Substitutions in a minibinder against the acetolactate synthase small subunit

The target is the small, regulatory subunit of acetolactate synthase from Pseudomonadota, or possibly one domain of it.

Target sequence: MSDIIKKHVIAVLIDNEFGALARVVELFSARGYNIETLCVAPIASDKKISRITITTYGTDKTIELICKLLQRIVPVHTSAELTSSYGYIERELALVQIVGDNKLVDNAKKALGNIRCELVDQEEDSWVFEIIGNSNEIENAIKTLENYGLATVSRTGIAAGFRGKKRLY

Starting binder, 72 residues: GRVRELLTDREYRFFRELYEALKAAGFSPDQIANILGQEYFNIRRQYGLASDDPAADYRRSLAIAEAFVAEQ

Predicted structure:
Amino acid sequence: MSDIIKKHVIAVLIDNEFGALARVVELFSARGYNIETLCVAPIASDKKISRITITTYGTDKTIELICKLLQRIVPVHTSAELTSSYGYIERELALVQIVGDNKLVDNAKKALGNIRCELVDQEEDSWVFEIIGNSNEIENAIKTLENYGLATVSRTGIAAGFRGKKRLY
Amino acid sequence: GRVRELLTDREYRFFRELYEALKAAGFSPDQIANILGQEYFNIRRQYGLASDDPAADYRRSLAIAEAFVAEQ
Repeated sequence: MSDIIKKHVIAVLIDNEFGALARVVELFSARGYNIETLCVAPIASDKKISRITITTYGTDKTIELICKLLQRIVPVHTSAELTSSYGYIERELALVQIVGDNKLVDNAKKALGNIRCELVDQEEDSWVFEIIGNSNEIENAIKTLENYGLATVSRTGIAAGFRGKKRLY
Repeated sequence: GRVRELLTDREYRFFRELYEALKAAGFSPDQIANILGQEYFNIRRQYGLASDDPAADYRRSLAIAEAFVAEQ
């Protein structure tokens, strides 16, 4: 019996219209699940379709049912659980501001190690870095930077996708 | 509330329904305001209601969403 609670990442395509997102979110809350993260954006320049990326915790069986029920919602075009695929792609971008002198910033960069980190703005003692990684890497980076003058954090939430040729649409 | 006067019945229903759904799903007021503002902005653009100034459109949508959440 698979009753283990674990992380699930779900992708949903919906019409970009009033009421559509609420129908999707209500399905999770009606079954007693909190949504851990939610990212929504149009997928094309015509803005007709949006992709929702949801992270939540639950059993495999419950999430399988949620995915089936999502497909019955009128504005939903498709849904899929990405975490059932080995090695799915997960990325998040964060903009982080550090306040300090060059020495503090040099030490901060050393402490971050190999994470993708790019300086995107600097003025006086204000330094803004772009950090890209999976959710755990972003969280660890933020925790590390709390010791190095971390002032502000802006996170996009998770974008996620299948590896290989498999397609949501 | 005052925000109600700025919105059509359909738009107000959108804000109310999505707010309640997100609150029940465990989101904070600030997170809800951001999601509402972004969704309202994107939907208005899809409906052809956008101006020539998308930054101003976004600021207006976010301000309405923040005011809506503050009234709850």

The site spans a target helix carrying Leu21, Ala22 and Val25, strand residues including Leu38 and Val40, and loops containing Phe18, Ile35 and Lys47. The binder faced it mainly with its second and third helices. All structures and changes in binding were computed by a model, not measured. Each variant was compared with the baseline, the best design up to that point.

1. Binder Glu11, in helix 2, lay against target Phe18 and was changed to Ala. The variant was assessed, and the predicted verdict was detrimental. The model could not place it reliably, so its contacts are unknown. The glutamate may have supplied something beside the ring that a methyl group could not.

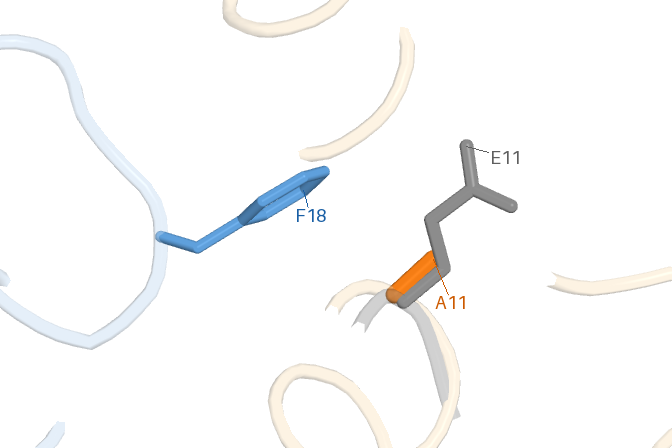
Binder Glu11 to Ala near target Phe18, with the old side chain in gray, the new one in orange and target residues in blue. These views use one predicted model apiece and draw its polar contacts as dashes; the text follows the consensus of the predictions, so the two can differ.

2. Binder Ile43, in helix 3, rested on target Asn16, Glu17 and Phe18 and was changed to Gln. The predicted effect was much weaker binding. No dependable pose emerged. A flexible polar amide was probably a poor replacement for a branched hydrocarbon against this loop.

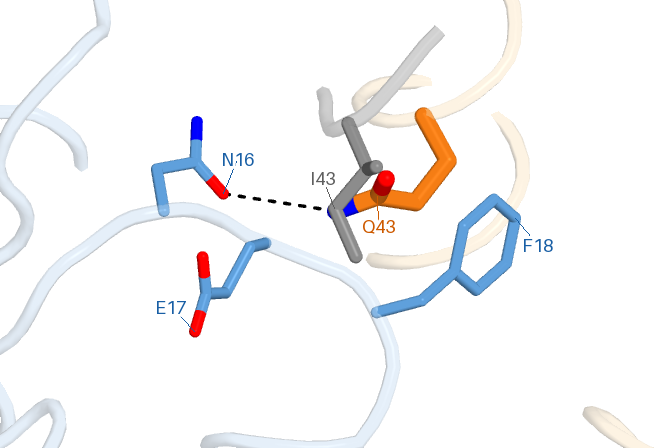
Binder Ile43 to Gln, with target Asn16, Glu17 and Phe18.

3. Binder Glu11, the neighbor of target Phe18, was changed to Asn. The predicted effect on affinity was strongly detrimental, and the docking was uncertain. Asparagine is shorter than glutamate, uncharged and less favorable in a helix than either glutamate or alanine, which may explain the larger loss.

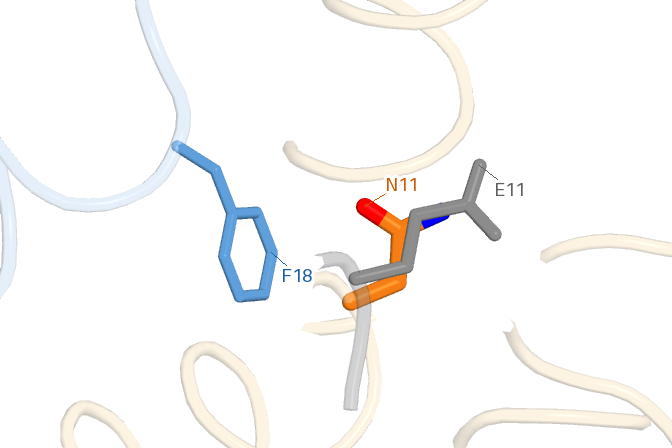
Binder Glu11 to Asn, with target Phe18.

4. Binder Glu11, still against target Phe18, was changed to Met. The modelled verdict on this variant was strongly detrimental, with no trustworthy placement. Methionine is long and generally suits aromatic neighbors, so reach alone did not account for glutamate's advantage. Its charge may have mattered, although the contacts did not show how.

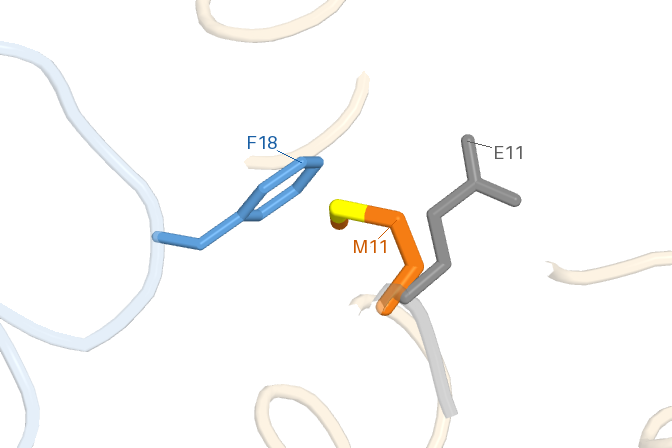
Binder Glu11 to Met, overlaid on the earlier design's pose, with target Phe18.

5. Binder Ile35, in helix 3, touched target Leu38 and was changed to Ala. Binding was expected to become much weaker. The model did not settle on a binding mode. Trimming the side chain probably removed nonpolar surface that met the target strand or supported the binder's own helices.

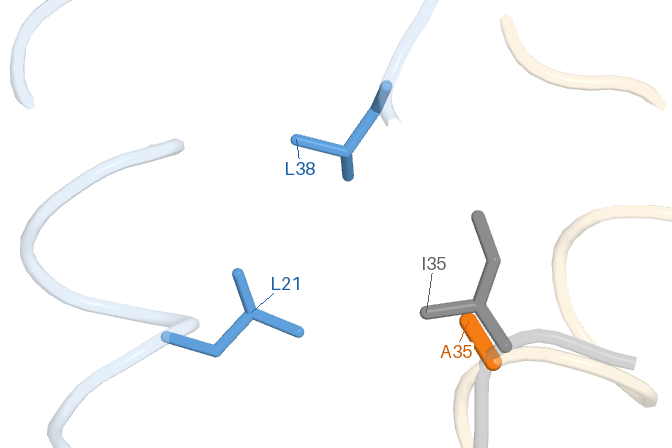
Binder Ile35 to Ala, with target Leu21 and Leu38.

6. Binder Tyr47, in helix 3, leaned on target Glu17 and Phe18 and was changed to Trp. The computed effect on affinity was strongly detrimental, and the variant's position on the target was unresolved. The larger indole may not have fitted where the tyrosine ring did.

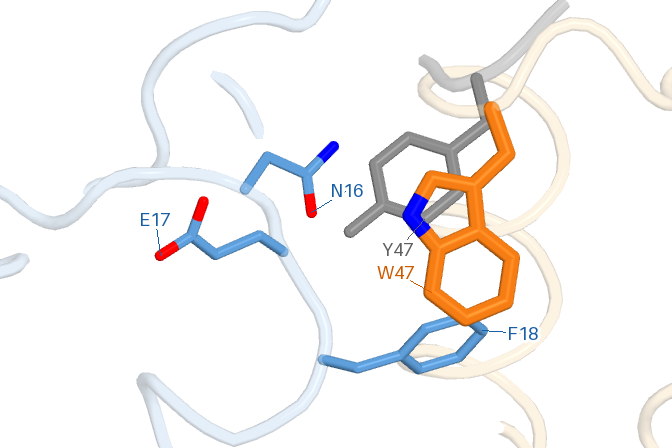
Binder Tyr47 to Trp, overlaid on the earlier design's pose, with target Asn16, Glu17 and Phe18.

7. Binder Ala25, in helix 2, touched target Ile35 and shared a backbone-to-backbone hydrogen bond with it. It was changed to Val. The predicted verdict was beneficial. Valine preserved both interactions and also reached target Val25, Phe28, Ser29 and Asn34. Its extra methyl groups probably filled a partly hydrophobic hollow that alanine had left open. This variant became the baseline.

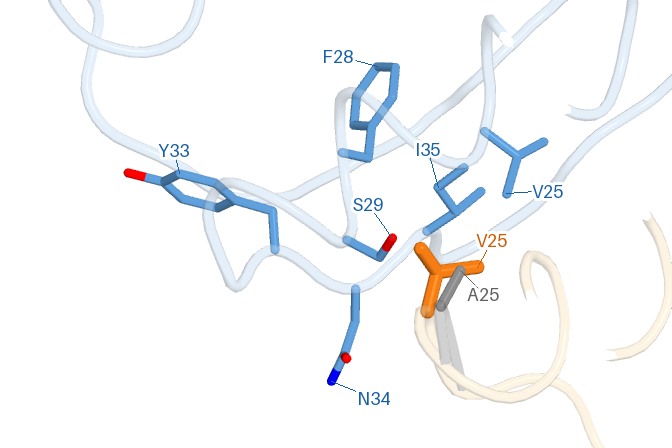
Binder Ala25 to Val, with target Val25, Phe28, Ser29, Tyr33, Asn34 and Ile35.

8. Binder Phe14, in helix 2, sat against target Phe18 and was changed to Tyr. The modelled effect was that binding became much weaker. Tyrosine kept that contact and added target Gly19, but binder Ile43 lost touch with target Asn16. The hydroxyl may have crowded the loop or been buried without a partner.

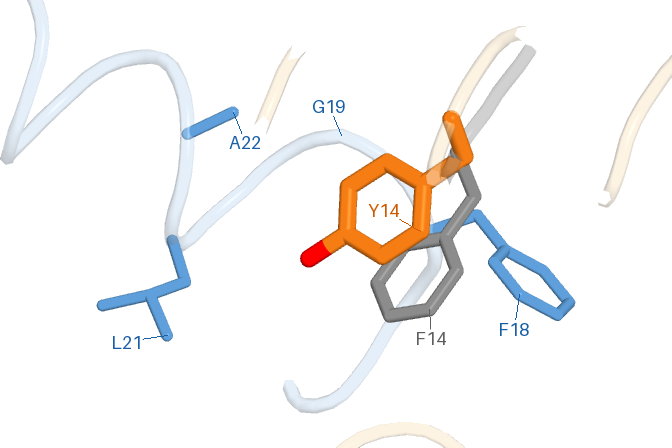
Binder Phe14 to Tyr, with target Phe18, Gly19, Leu21 and Ala22.

9. Binder Leu22, in helix 2, met target Val25 and was changed to Met. The expected effect on affinity was strongly detrimental. Methionine only grazed that valine. Although both side chains are hydrophobic, leucine's branched shape apparently fitted the target helix better than a slender, flexible chain.

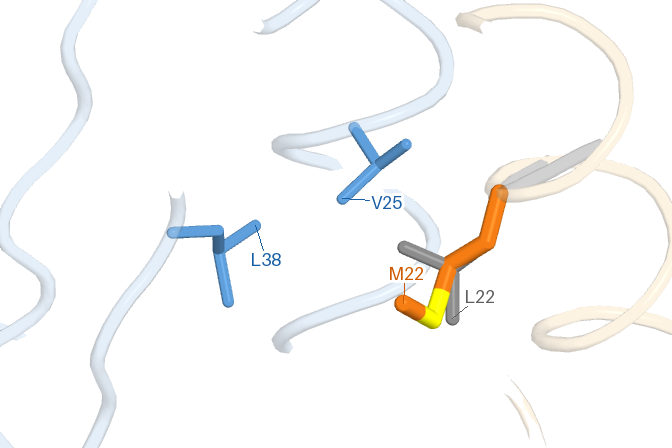
Binder Leu22 to Met, with target Val25 and Leu38.

10. Binder Ile43, lying along target Asn16, Glu17 and Phe18, was changed to Lys. The computed verdict was strongly detrimental, and no reliable complex was obtained. Any attraction to target Glu17 did not make up for the loss. Together with the glutamine variant, this suggested a need for compact nonpolar packing here.

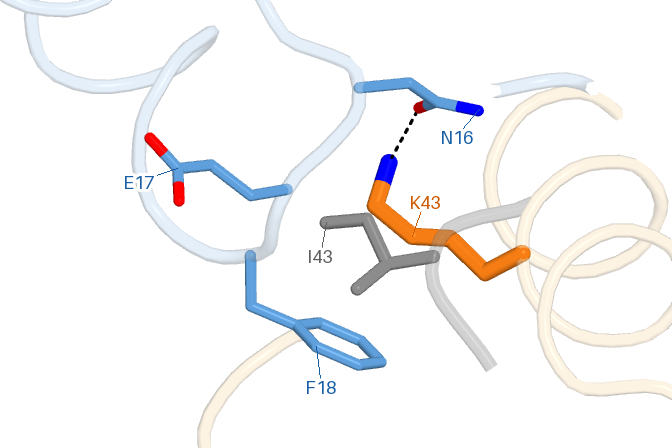
Binder Ile43 to Lys, with target Asn16, Glu17 and Phe18.

11. Binder Ile35, which in this baseline only brushed target Leu21 and Leu38, was changed to Glu. Binding was predicted to weaken sharply. The model could not dock the variant with any certainty. A carboxylate is costly among leucines, and the alanine result likewise suggested that hydrophobic bulk mattered, perhaps partly for the binder's own fold.

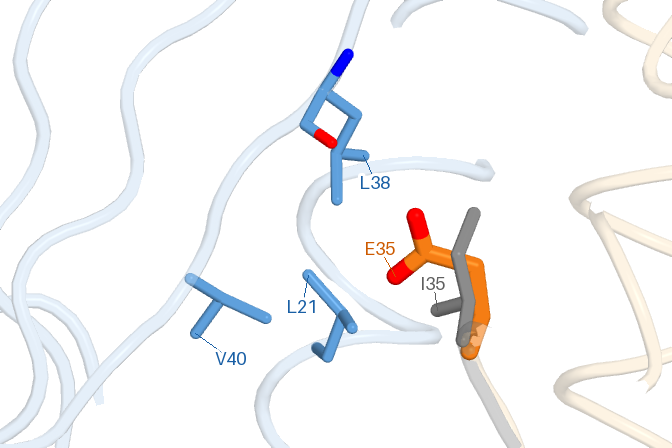
Binder Ile35 to Glu, overlaid on the earlier design's pose, with target Leu21, Leu38 and Val40.

12. Binder Glu39, in helix 3, lay across target Leu21 and Val40 and was changed to Val. The modelled effect on affinity was strongly detrimental. Valine made only marginal contact with either residue. Glutamate's methylene groups probably bridged a gap too wide for the shorter side chain, despite valine's greater hydrophobicity.

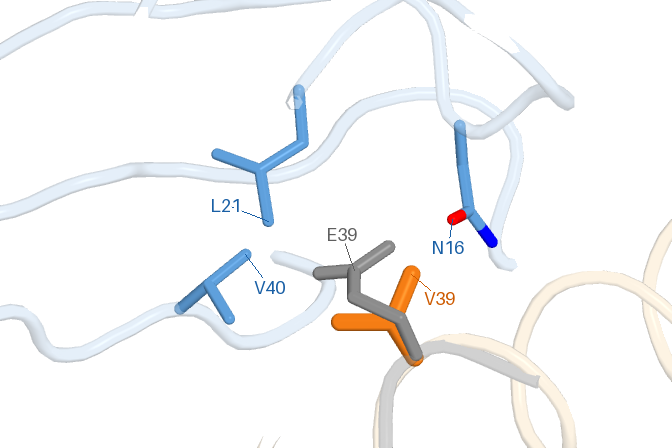
Binder Glu39 to Val, with target Asn16, Leu21 and Val40.

13. Binder Val25 contacted target Val25, Phe28, Ser29, Asn34 and Ile35, with a backbone hydrogen bond to the last. It was changed to Thr. The predicted verdict was strongly detrimental. Threonine touched only target Asn34 and Ile35, and the hydrogen bond was gone. Because it nearly matches valine in shape, the likely cause was a hydroxyl where the hollow favored a methyl group.

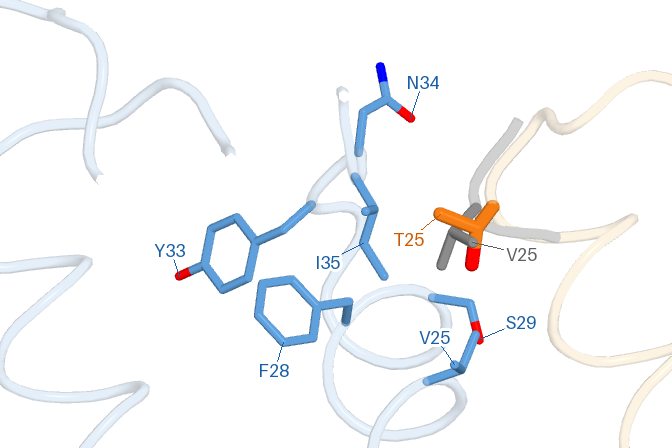
Binder Val25 to Thr, with target Val25, Phe28, Ser29, Tyr33, Asn34 and Ile35.

14. Binder Tyr40, in helix 3, adjoined target Phe18 and was changed to Leu. The computed effect was a large drop in binding, and the pose was left in doubt. Leucine kept the position hydrophobic but presumably could not reproduce the reach or flat face of the aromatic ring.

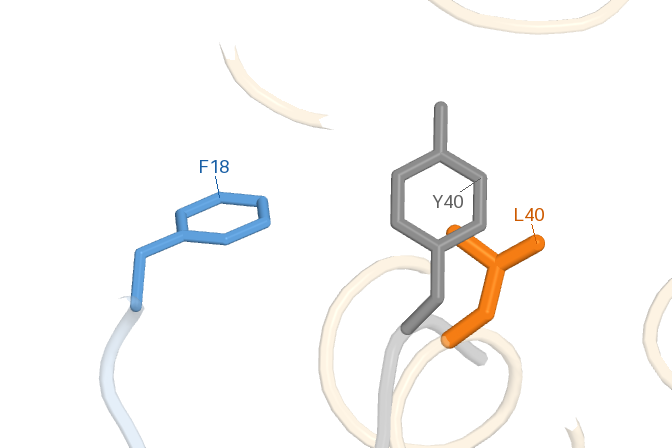
Binder Tyr40 to Leu, with target Phe18.

15. Binder Arg45, in helix 3, rested against target Lys47, bringing their positive charges close together. It was changed to Gln. The expected effect on affinity was beneficial. Glutamine maintained the contact without the charge, which probably relieved repulsion. This variant, which retained binder Val25, became the baseline.

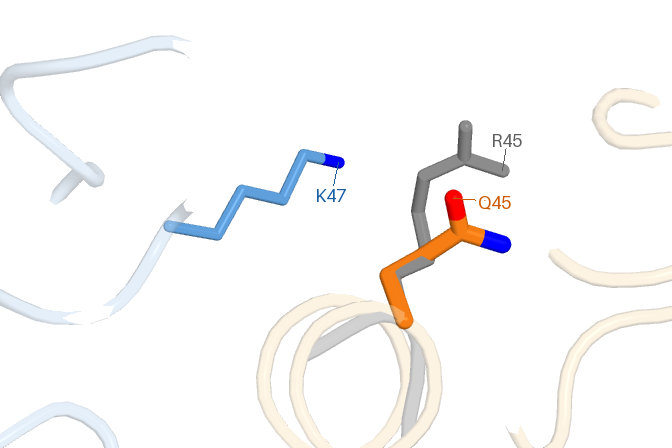
Binder Arg45 to Gln, with target Lys47.

16. Binder Phe14, against target Phe18, was changed to Tyr on this baseline. The computed verdict was strongly detrimental. Tyrosine again touched target Phe18 and Gly19. Elsewhere, binder Arg10 lost contact with target Phe18, while binder Glu17 met target Ala22 and came near the like charge of target Glu26. The repeated loss suggested that the hydroxyl disturbed how the binder sat around this loop.

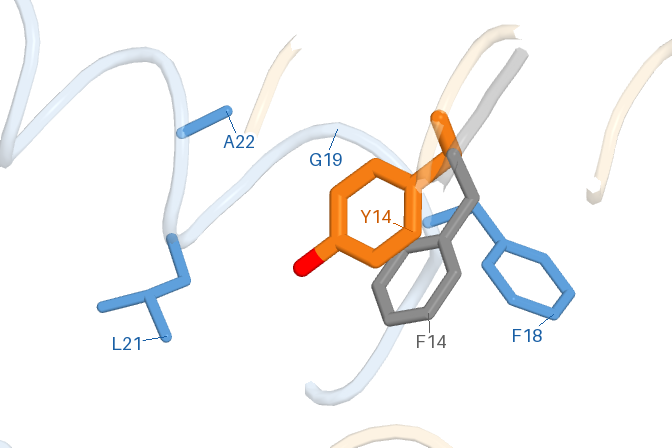
Binder Phe14 to Tyr, with target Phe18, Gly19, Leu21 and Ala22.

The best design was variant 15, carrying Ala25 to Val and Arg45 to Gln. It was predicted to bind far better than the starting design, and its interface was modelled with confidence.

Final sequence: GRVRELLTDREYRFFRELYEALKAVGFSPDQIANILGQEYFNIRQQYGLASDDPAADYRRSLAIAEAFVAEQ

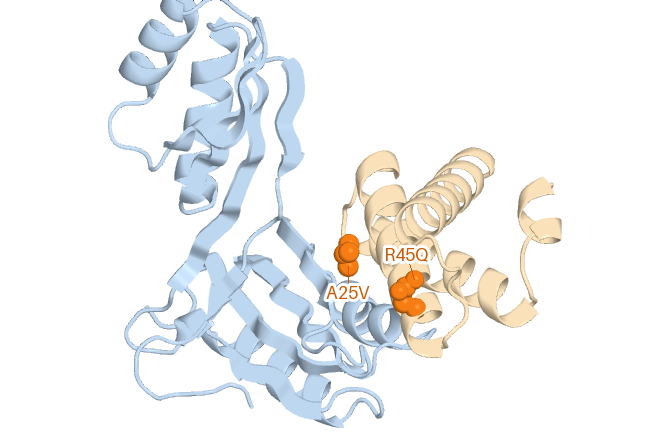
The whole final complex, with the target in pale blue, the binder in pale orange and the side chains that differ from the start as orange spheres.

The predictions favored a binder that closely surrounded target Phe18, here with Arg10, Glu11, Phe14, Tyr40, Ile43 and Tyr47. In that group they preferred glutamate at 11, an aromatic ring without a hydroxyl at 14, tyrosine at 40 and 47, and a branched hydrocarbon at 43. They disfavored Ala, Asn or Met at 11, Leu at 40, Gln or Lys at 43, and Trp at 47.

Along the target helix and strand, the predictions favored well-fitted nonpolar packing: binder Leu22 on target Val25, binder Ile35 by target Leu38, and a side chain with Glu39's reach across target Leu21 and Val40. Binder position 25 did best with valine, which extended toward target Phe28 while keeping the backbone hydrogen bond to target Ile35. Binder Leu18, Ala21, Phe27, Asn42 and Gln46 also lined the interface but were not varied.

Beside target Lys47, the predictions preferred neutral glutamine to arginine at binder position 45. Overall, they argued against placing like charges together, putting polar groups into hydrophobic contacts, and shortening side chains that only just reached the target.